The target was an SMI1/KNR4 family protein from Bacteroidota.

Target sequence: MGEVTIEIEAAIAELKLDKSIISKIDPQYNSLLYFELLAFFVKGNDRRWWWEAFKSSFSFKRLDYPPNSFSEIIPDLTRKVWLMIEDDQEPFYPIYDVDPNYICNILNECFGFEYYIIDKDYKWLLCENHHGSLIGIGDLLKEHNLSLIV

Starting minibinder sequence: MTLKDLMNRDAMIDLFLDGRPGGTPEEARTFLDALFAILVDFYEADDEERAEAERFKDDLLAELERIIAERARQ

Predicted structure:
């Protein structure tokens, strides 16, 4: 289990979150989902630092992190989302099925790392890069203090 | 984990249907074409492995088309 994955699991335990709120998806499904997301969002076979290689057909937005919560950005907080953790010690980035209302609480229990929050219908994606910037893809993301990035 | 380990019929069906509640046969083909292209490239599949993957993909597409058709009758 990679270092980032250990941090997330420790945060889940500290916050006493059950599987209805967050669960790590099955490893075989995770590997397939990882490849589908890579194929959908990223140019070529670039698997590290996805934000540097998102397909140019997408509309990009940028926000200086952190917002007060993801409720200012995510269009529908009643739907579970994918949380993909950039853990370079794993063969494929781990993916969690998560209630988006709890993501900030979970991240606040962890050291900083790169992550991706992804709509299950692939209409939008949010990620935080290693510079602490929140980058968004998709027209459905709420437009409060976001800037268009080309 | 190997290319053969990832060629799981039920998991790939679930992956498609979970992301596409109103999925069409064209969307199923696009999904499988994109997924298998990246898988065979990632694993550096040889000609025999590519032929096996192509046959598995074609069988899986036929299964997805049957599922989509059954949903449309309900």
């Amino acid at each position: 289990m990679g270092e980032v994955t250990i941090e997330i699991e420790a945060a889940i335990a500290e916050l006493k979150l059950d599987k209805s709120i967050i669960s790590k998806i099955d490893p075989q499904y995770n590997s397939l989902l990882y490849f589908e997301l890579l194929a959908f969002f990223v140019k070529g076979n670039d698997r590290r630092w996805w934000w540097e290689a998102f397909k140019s057909s997408f509309s990009f937005k940028r926000l200086d992190y952190p917002p007060n919560s993801f409720s200012e950005i995510i269009p529908d907080l009643t739907r579970k989302v994918w949380l993909m953790i950039e853990d370079d010690q794993e063969p494929f980035y781990p993916i969690y099925d998560v209630d988006p209302n709890y993501i900030c609480n979970i991240l606040n229990e962890c050291f900083g790392f790169e992550y991706y929050i992804i709509d299950k219908d692939y209409k939008w994606l949010l990620c935080e890069n290693h510079h602490g910037s929140l980058i968004g893809i998709g027209d459905l993301l709420k437009e409060h203090n976001l800037s268009l990035i080309v | 984990m190997t290319l053969k380990d990832l060629m799981n019929r039920d998991a790939m069906i679930d992956l498609f249907l979970d992301g596409r509640p109103g999925g069409t046969p064209e969307e199923a083909r696009t999904f499988l074409d994109a997924l298998f292209a990246i898988l065979v490239d990632f694993y550096e599949a040889d000609d025999e492995e590519r032929a096996e993957a192509e046959r598995f993909k074609d069988d899986l597409l036929a299964e997805l088309e049957r599922i989509i058709a059954e949903r449309a009758r309900q």

Every structure and every verdict on binding here came from a prediction, and none was measured.

## Round 1: p.Phe42Ser

In helix 2 of the binder, Phe42 lay against target Phe35 and Phe92. With serine in its place, predicted binding was weaker, and the starting design remained the template.

The variant could not be placed on the target with confidence, so its contacts were unknown. A small polar side chain probably could not replace the packing of a ring against aromatic neighbours.

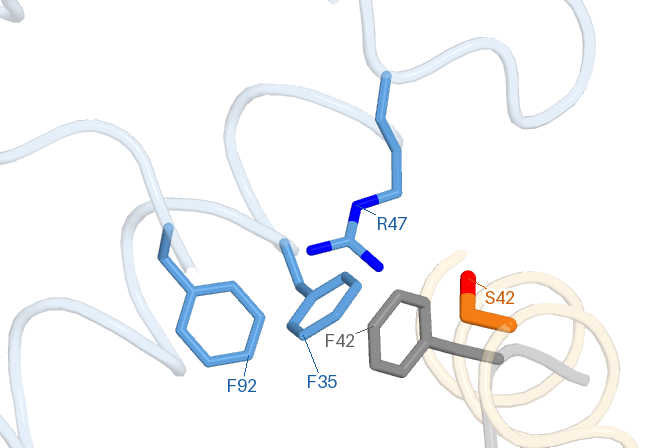
The binder's p.Phe42Ser site, with the old side chain in gray, the new one in orange, and target Phe35, Arg47 and Phe92 in blue. These views use one predicted model apiece and draw its polar contacts as dashes; the discussion ignores those that don't recur across predictions.

## Round 2: p.Ala11Leu

Binder Ala11, in helix 1, only grazed target Tyr29 and Leu32. Changing it to leucine put the design far ahead in the prediction, and this became the template.

Leu11 settled against target Gln28 and Leu32. Binder Met1 also came to rest on Gln28, while binder Asn8 stopped packing there. The longer nonpolar side chain likely filled space that alanine had left open beside the target helix.

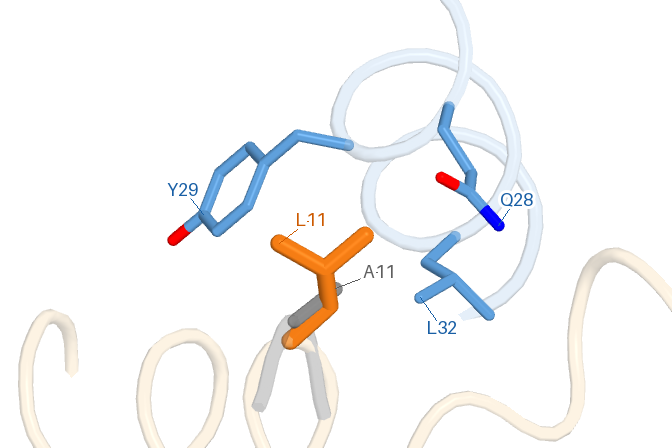
Binder p.Ala11Leu beside target Gln28, Tyr29 and Leu32.

## Round 3: p.Leu11Asn

Asparagine replaced binder Leu11, which had contacted target Gln28 and Leu32. The variant ranked lower, so leucine stayed.

Asn11 leaned on target Tyr29 instead. Asparagine is close to leucine in size but polar, which suggested that the position depended on hydrophobic contact with target Leu32.

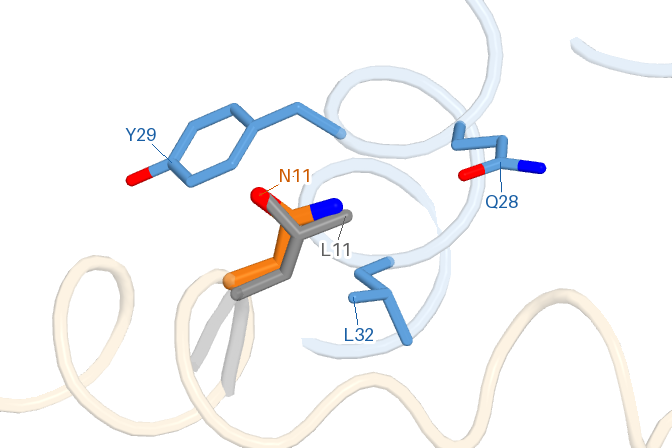
Binder p.Leu11Asn with target Gln28, Tyr29 and Leu32.

## Round 4: p.Asp18Trp

Binder Asp18, a helix 1 residue hydrogen-bonded to target Tyr29, became tryptophan. Computed binding went down sharply, and the substitution was dropped.

Trp18 lacked that bond and only brushed target Lys120 and Asp121, although binder Leu11 gained contact with target Tyr29. A well-placed polar interaction had apparently been traded for a bulky ring with little to bury itself against.

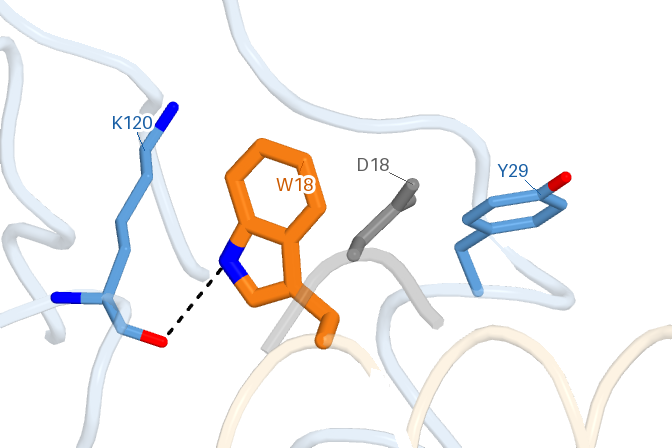
Binder p.Asp18Trp near target Tyr29 and Lys120.

## Round 5: p.Met12Ile, p.Ala37Asp, p.Ile38Val and p.Leu39Met

Binder Met12, in helix 1, touched target Leu32. In binder helix 2, Ala37 had no stable partner, Ile38 met target Phe35, Leu38 and Ala39, and Leu39 met target Phe35. Together the four substitutions were predicted to improve binding, and all entered the template.

Ile12 and Met39 kept their predecessors' partners, Val38 retained target Phe35 and Ala39 but not Leu38, and Asp37 made no lasting contact. Binder Tyr43 newly joined the packing around target Phe35. A better fit around that ring was plausible, but no single substitution could be credited.

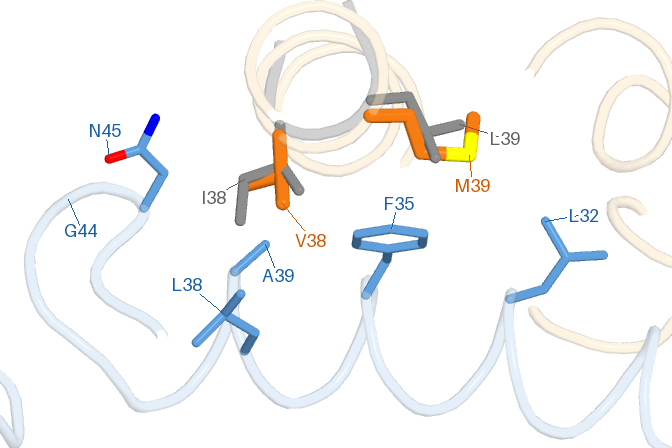
Binder p.Ile38Val and p.Leu39Met among target Leu32, Phe35, Leu38 and Ala39.

## Round 6: p.Met1Tyr

At the binder's N terminus, the loop residue Met1 rested on target Gln28. The tyrosine variant came out behind in the prediction and was not kept.

Tyr1 reached target Pro27 as well as Gln28, while binder Arg20 lost a contact with target Tyr122. The local contacts did not explain the decline, and the role of that distant loss was unclear.

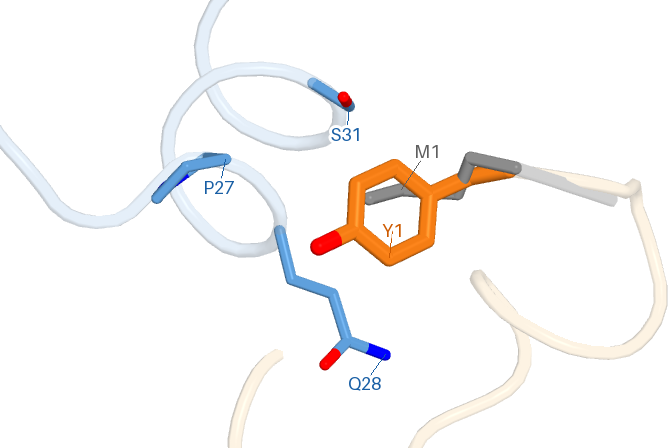
Binder p.Met1Tyr next to target Pro27, Gln28 and Ser31.

## Round 7: p.Leu15Arg

Arginine replaced binder Leu15, which sat in helix 1 amid target Tyr29, Leu32, Leu33 and Glu36. Predicted binding was much weaker, and the template kept leucine.

Arg15 formed a salt bridge with target Glu36 but no longer touched Leu33. Binder Asp18 lost its hydrogen bond to target Tyr29, and binder Arg20 left target Tyr122. New packing by binder Leu11 and Leu35 did not compensate. Placing a long, charged side chain in this largely hydrophobic site probably cost more than the salt bridge returned.

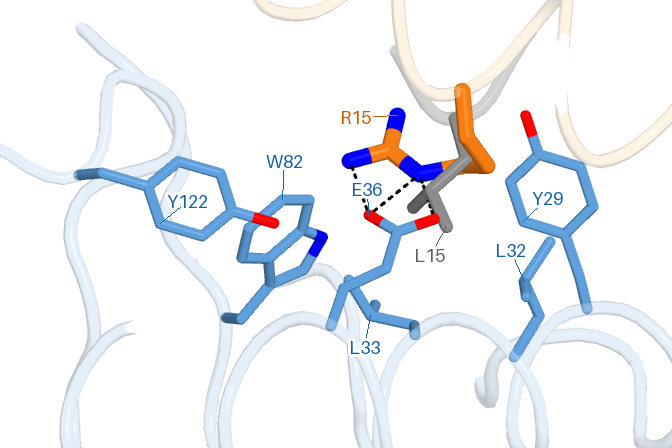
Binder p.Leu15Arg amid target Tyr29, Leu32, Leu33 and Glu36.

## Round 8: p.Phe42His

Binder Phe42, the partner of target Phe35 and Phe92, was changed to histidine. The design ranked about level with the template, which stayed as it was.

His42 held on to target Phe35 and hydrogen-bonded to target Asp46, but contact with Phe92 disappeared, as did that between binder Arg20 and target Tyr122. Set beside the serine result, this suggested that a ring against Phe35 mattered, with the new bond perhaps offsetting lost packing.

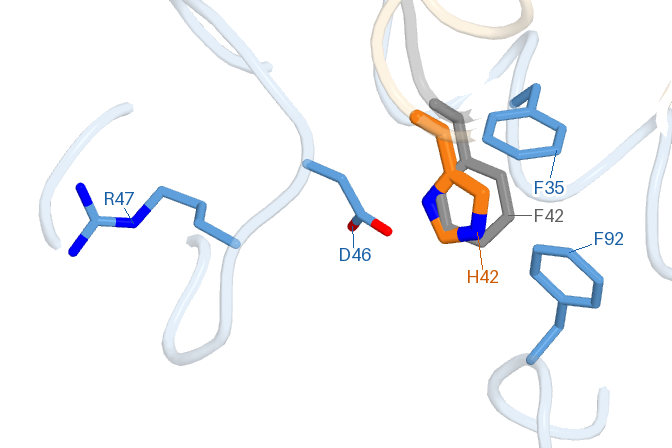
Binder p.Phe42His with target Phe35, Asp46, Arg47 and Phe92.

## Round 9: p.Leu6Val, p.Leu11Ile, p.Leu15Trp and p.Gly19Asn

Leu6, in the binder's opening loop, contacted target Ser31, Leu32 and Phe35. Along binder helix 1, Leu11 met target Gln28 and Leu32, Leu15 met target Tyr29, Leu32, Leu33 and Glu36, and Gly19 skimmed target Lys120 and Asp121. The combined substitutions were predicted to impair binding, and none was retained.

Val6 kept only target Phe35, Ile11 exchanged target Leu32 for Tyr29, and Asn19 found no regular partner. Trp15 stayed in the leucine's site and hydrogen-bonded to target Glu36. Packing shifted elsewhere, and binder Asp5 and Asp18 lost their hydrogen bonds to the target. Those losses may have contributed, though the individual effects could not be separated.

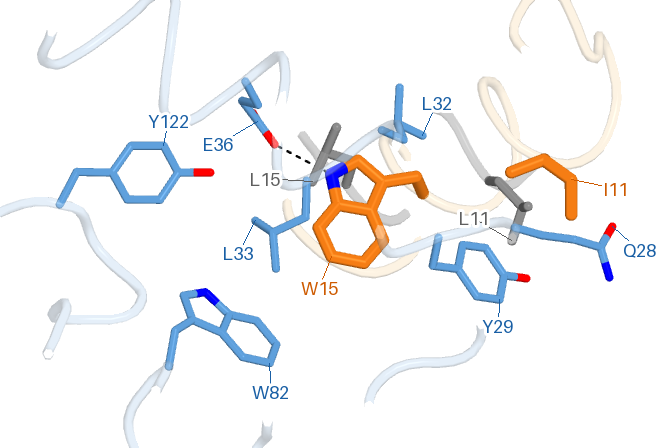
Binder p.Leu15Trp and p.Leu11Ile facing target Gln28, Tyr29, Leu32, Leu33 and Glu36.

## Round 10: p.Ile12Ala, p.Leu15Met, p.Arg20Met and p.Phe31Leu

Binder Ile12 and Leu15 covered the patch around target Leu32. Binder Arg20, in the loop after helix 1, formed a salt bridge with target Glu36 and touched target Tyr122, while binder Phe31 met Glu36 from helix 2. With all four replaced, the design ranked far lower and was discarded.

No reliable bound arrangement emerged. Methionine could not have preserved the salt bridge, and smaller side chains at positions 12 and 31 may have thinned the packing, but the cause remained unresolved.

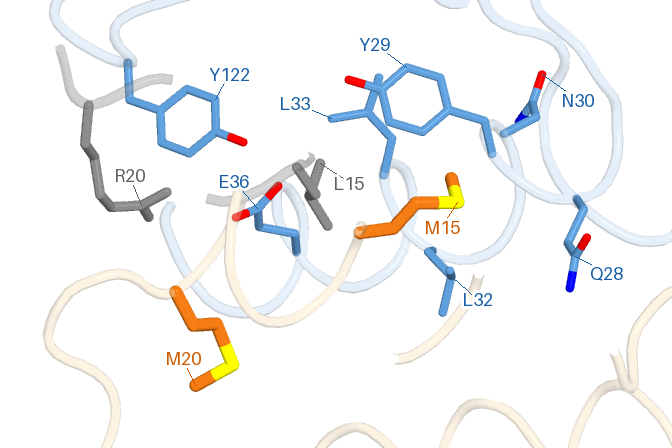
Binder p.Leu15Met and p.Arg20Met with target Tyr29, Leu32, Leu33, Glu36 and Tyr122.

## Round 11: p.Gly19Asn, p.Arg20Phe, p.Phe31Lys and p.Asp41Thr

Binder Gly19 lay at the fringe of target Lys120 and Asp121. Binder Arg20 and Phe31 both engaged target Glu36, with Arg20 also on target Tyr122, and binder Asp41 in helix 2 touched target Asn45. Computed binding went down with this set, leaving the template unchanged.

Asn19 and Phe20 both lay against target Tyr122, and Thr41 kept target Asn45. Lys31 made only faint contact with target Glu36, Phe40 and Tyr122. Although binder Leu11 and Val38 gained contacts, losing the salt bridge and packing at Glu36 was a plausible cause, which this round did not isolate.

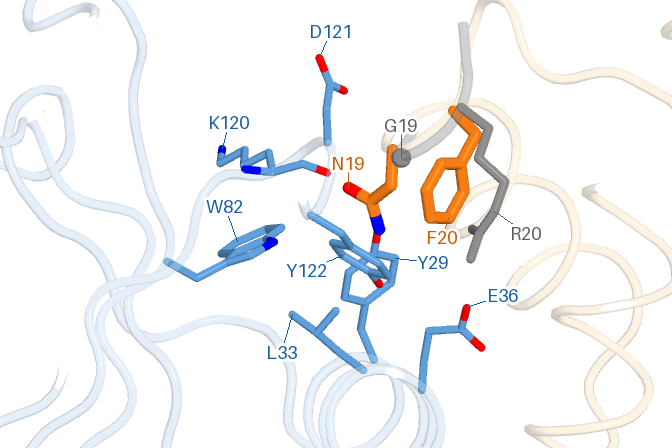
Binder p.Gly19Asn and p.Arg20Phe near target Glu36, Lys120, Asp121 and Tyr122.

## Round 12: p.Leu11His

Histidine took the place of binder Leu11 against target Gln28 and Leu32. It came out behind in the prediction, and leucine was retained.

His11 kept both partners and added target Tyr29, but binder Asp18 lost its hydrogen bond to that tyrosine. The polar ring may have disturbed this bond and, like asparagine, suited target Leu32 less well than leucine did.

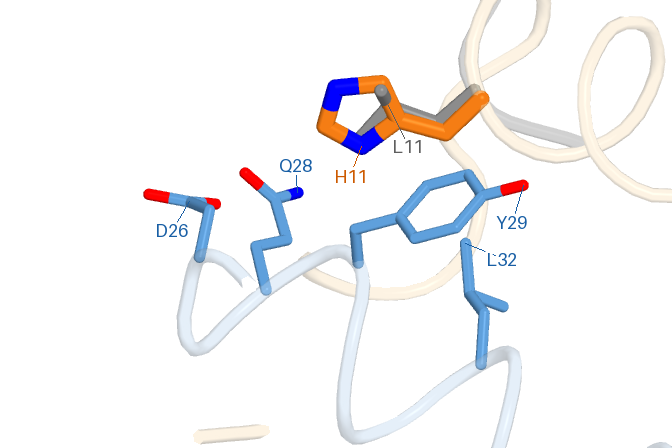
Binder p.Leu11His alongside target Gln28, Tyr29 and Leu32.

## Round 13: p.Ala34Gly

Binder Ala34, in helix 2, made marginal contact with target Ala39. With glycine there, predicted binding was stronger, and the variant became the template.

Gly34 remained just as marginal against Ala39, so the contacts did not account for the gain. Glycine usually destabilizes a helix, but removing the methyl group might have eased the approach to the target.

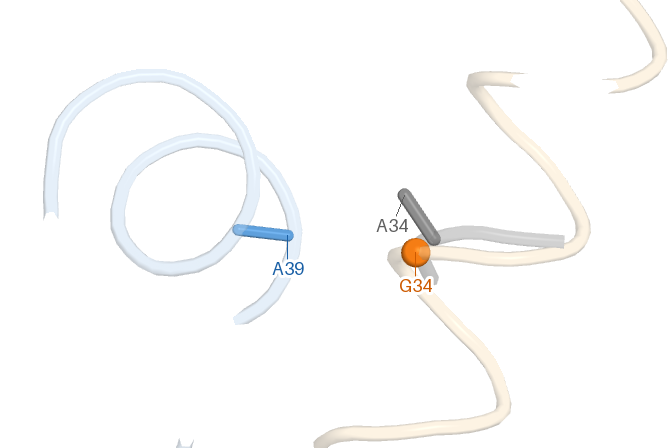
Binder p.Ala34Gly opposite target Ala39.

## Round 14: p.Asp14Glu

Binder Asp14, in light contact with target Tyr29 from helix 1, was lengthened to glutamate. Computed binding was essentially unchanged, and aspartate stayed.

Glu14 made fuller contact with Tyr29. The extra methylene probably added reach without burying enough surface to matter.

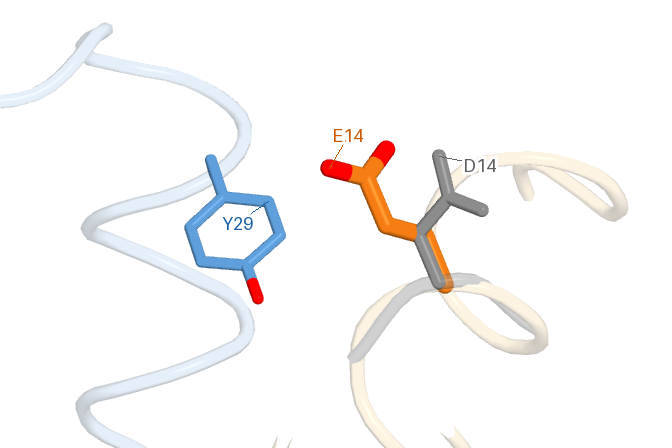
Binder p.Asp14Glu beside target Tyr29.

## Round 15: p.Asp5Glu

Glutamate replaced binder Asp5, a loop residue whose backbone hydrogen-bonded to target Gln28. The two designs ranked about equally, and the template was kept.

Glu5 made the same bond. Because it ran through the backbone, side-chain length presumably mattered little.

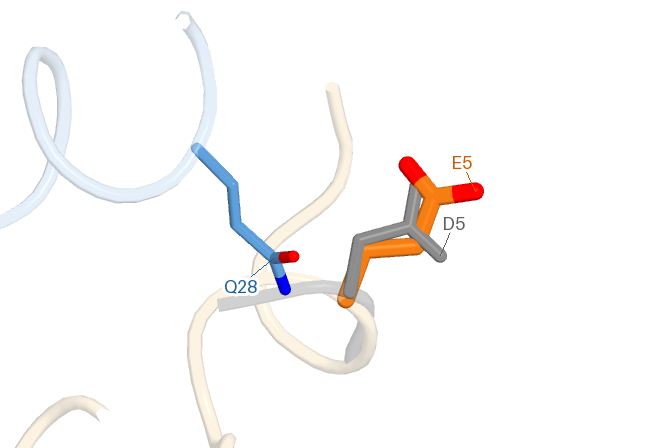
Binder p.Asp5Glu next to target Gln28.

## Round 16: p.Gly34Met

Binder Gly34, which scarcely reached target Ala39, became methionine. This was predicted to impair binding, so glycine remained.

Met34 rested against Ala39, and binder Met1 and Val38 gained contacts. However, binder Arg20 and Asp41 lost their packing with target Tyr122 and Asn45, respectively. Bulk here may have shifted the binder, consistent with glycine also outranking alanine.

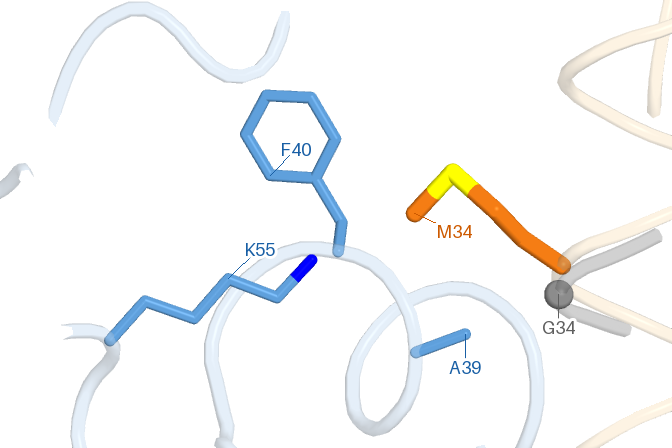
Binder p.Gly34Met with target Ala39, Phe40 and Lys55.

## Round 17: p.Asp37Glu

In this template, binder Asp37 in helix 2 just grazed target Asn45. Glutamate left predicted binding about the same and was not adopted.

Glu37 touched Asn45 no more firmly. Binder Val38 gained target Leu38, while binder Asp41 stopped packing against Asn45. Position 37 seemed too peripheral for added length to help.

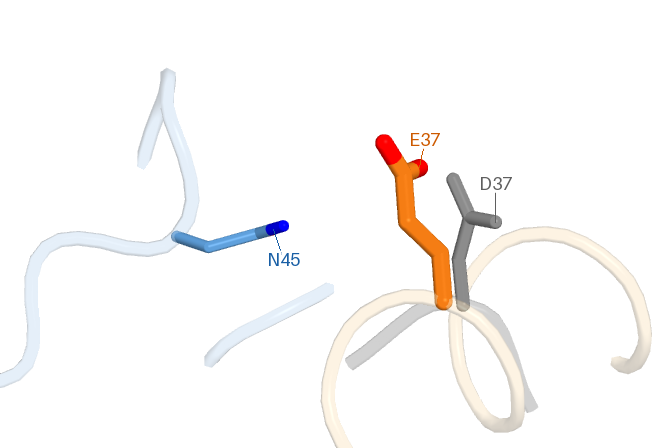
Binder p.Asp37Glu near target Asn45.

## Round 18: p.Asp37Ala

Binder Asp37, still at the edge of target Asn45, was returned to its original alanine. The prediction came out roughly even, and the template kept aspartate.

Ala37 had no persistent target contact. The charge appeared dispensable, suggesting that the gain in round 5 had come from among the other three substitutions.

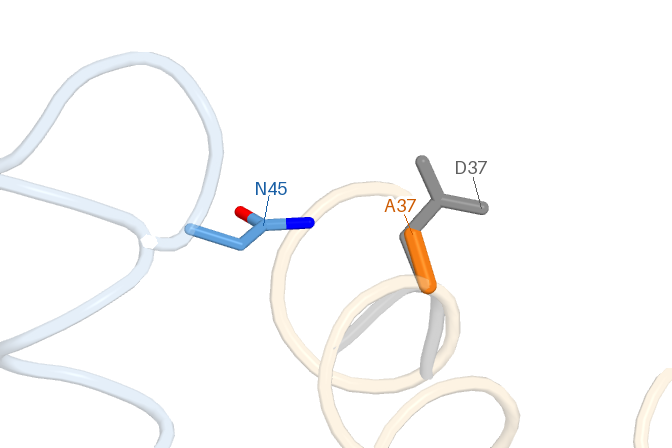
Binder p.Asp37Ala with target Asn45.

## The final design

The best design was the template set in round 13, which ranked far higher than the start and had a confidently predicted interface. It carried p.Ala11Leu, p.Met12Ile, p.Ala34Gly, p.Ala37Asp, p.Ile38Val and p.Leu39Met.

Final sequence: MTLKDLMNRDLIIDLFLDGRPGGTPEEARTFLDGLFDVMVDFYEADDEERAEAERFKDDLLAELERIIAERARQ

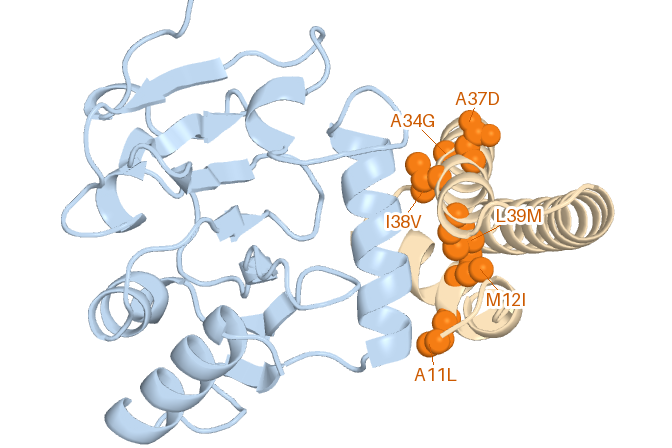
The whole final complex, with the target in pale blue, the binder in pale orange, and side chains that differ from the start as orange spheres.

## What the predictions favored

The predictions favored nonpolar cover along the target helix bearing Leu32 and Phe35. Binder Leu6, Leu11, Ile12 and Leu15 surrounded target Leu32, with the clearest evidence for leucine at positions 11 and 15. Binder Leu6, Leu35, Val38, Met39, Phe42 and Tyr43 enclosed target Phe35. Position 42 did best with a ring, either phenylalanine or histidine, and position 34 with glycine.

The favored designs also kept polar links around this core: binder Asp18 to target Tyr29, binder Arg20 to target Glu36, and the backbone of binder Asp5 to target Gln28. Binder Arg20 and Phe31 were changed only in groups, so their individual worth remained uncertain. Binder positions 5, 14 and 37 tolerated the modest changes tried.

The predictions disfavored polar residues at binder position 11, arginine at 15, tryptophan at 18, methionine at 34, serine at 42 and tyrosine at 1. Several of these made new contacts and still ranked lower, so the preferred side chains were those that fitted the hydrophobic surface while leaving its surrounding polar links intact.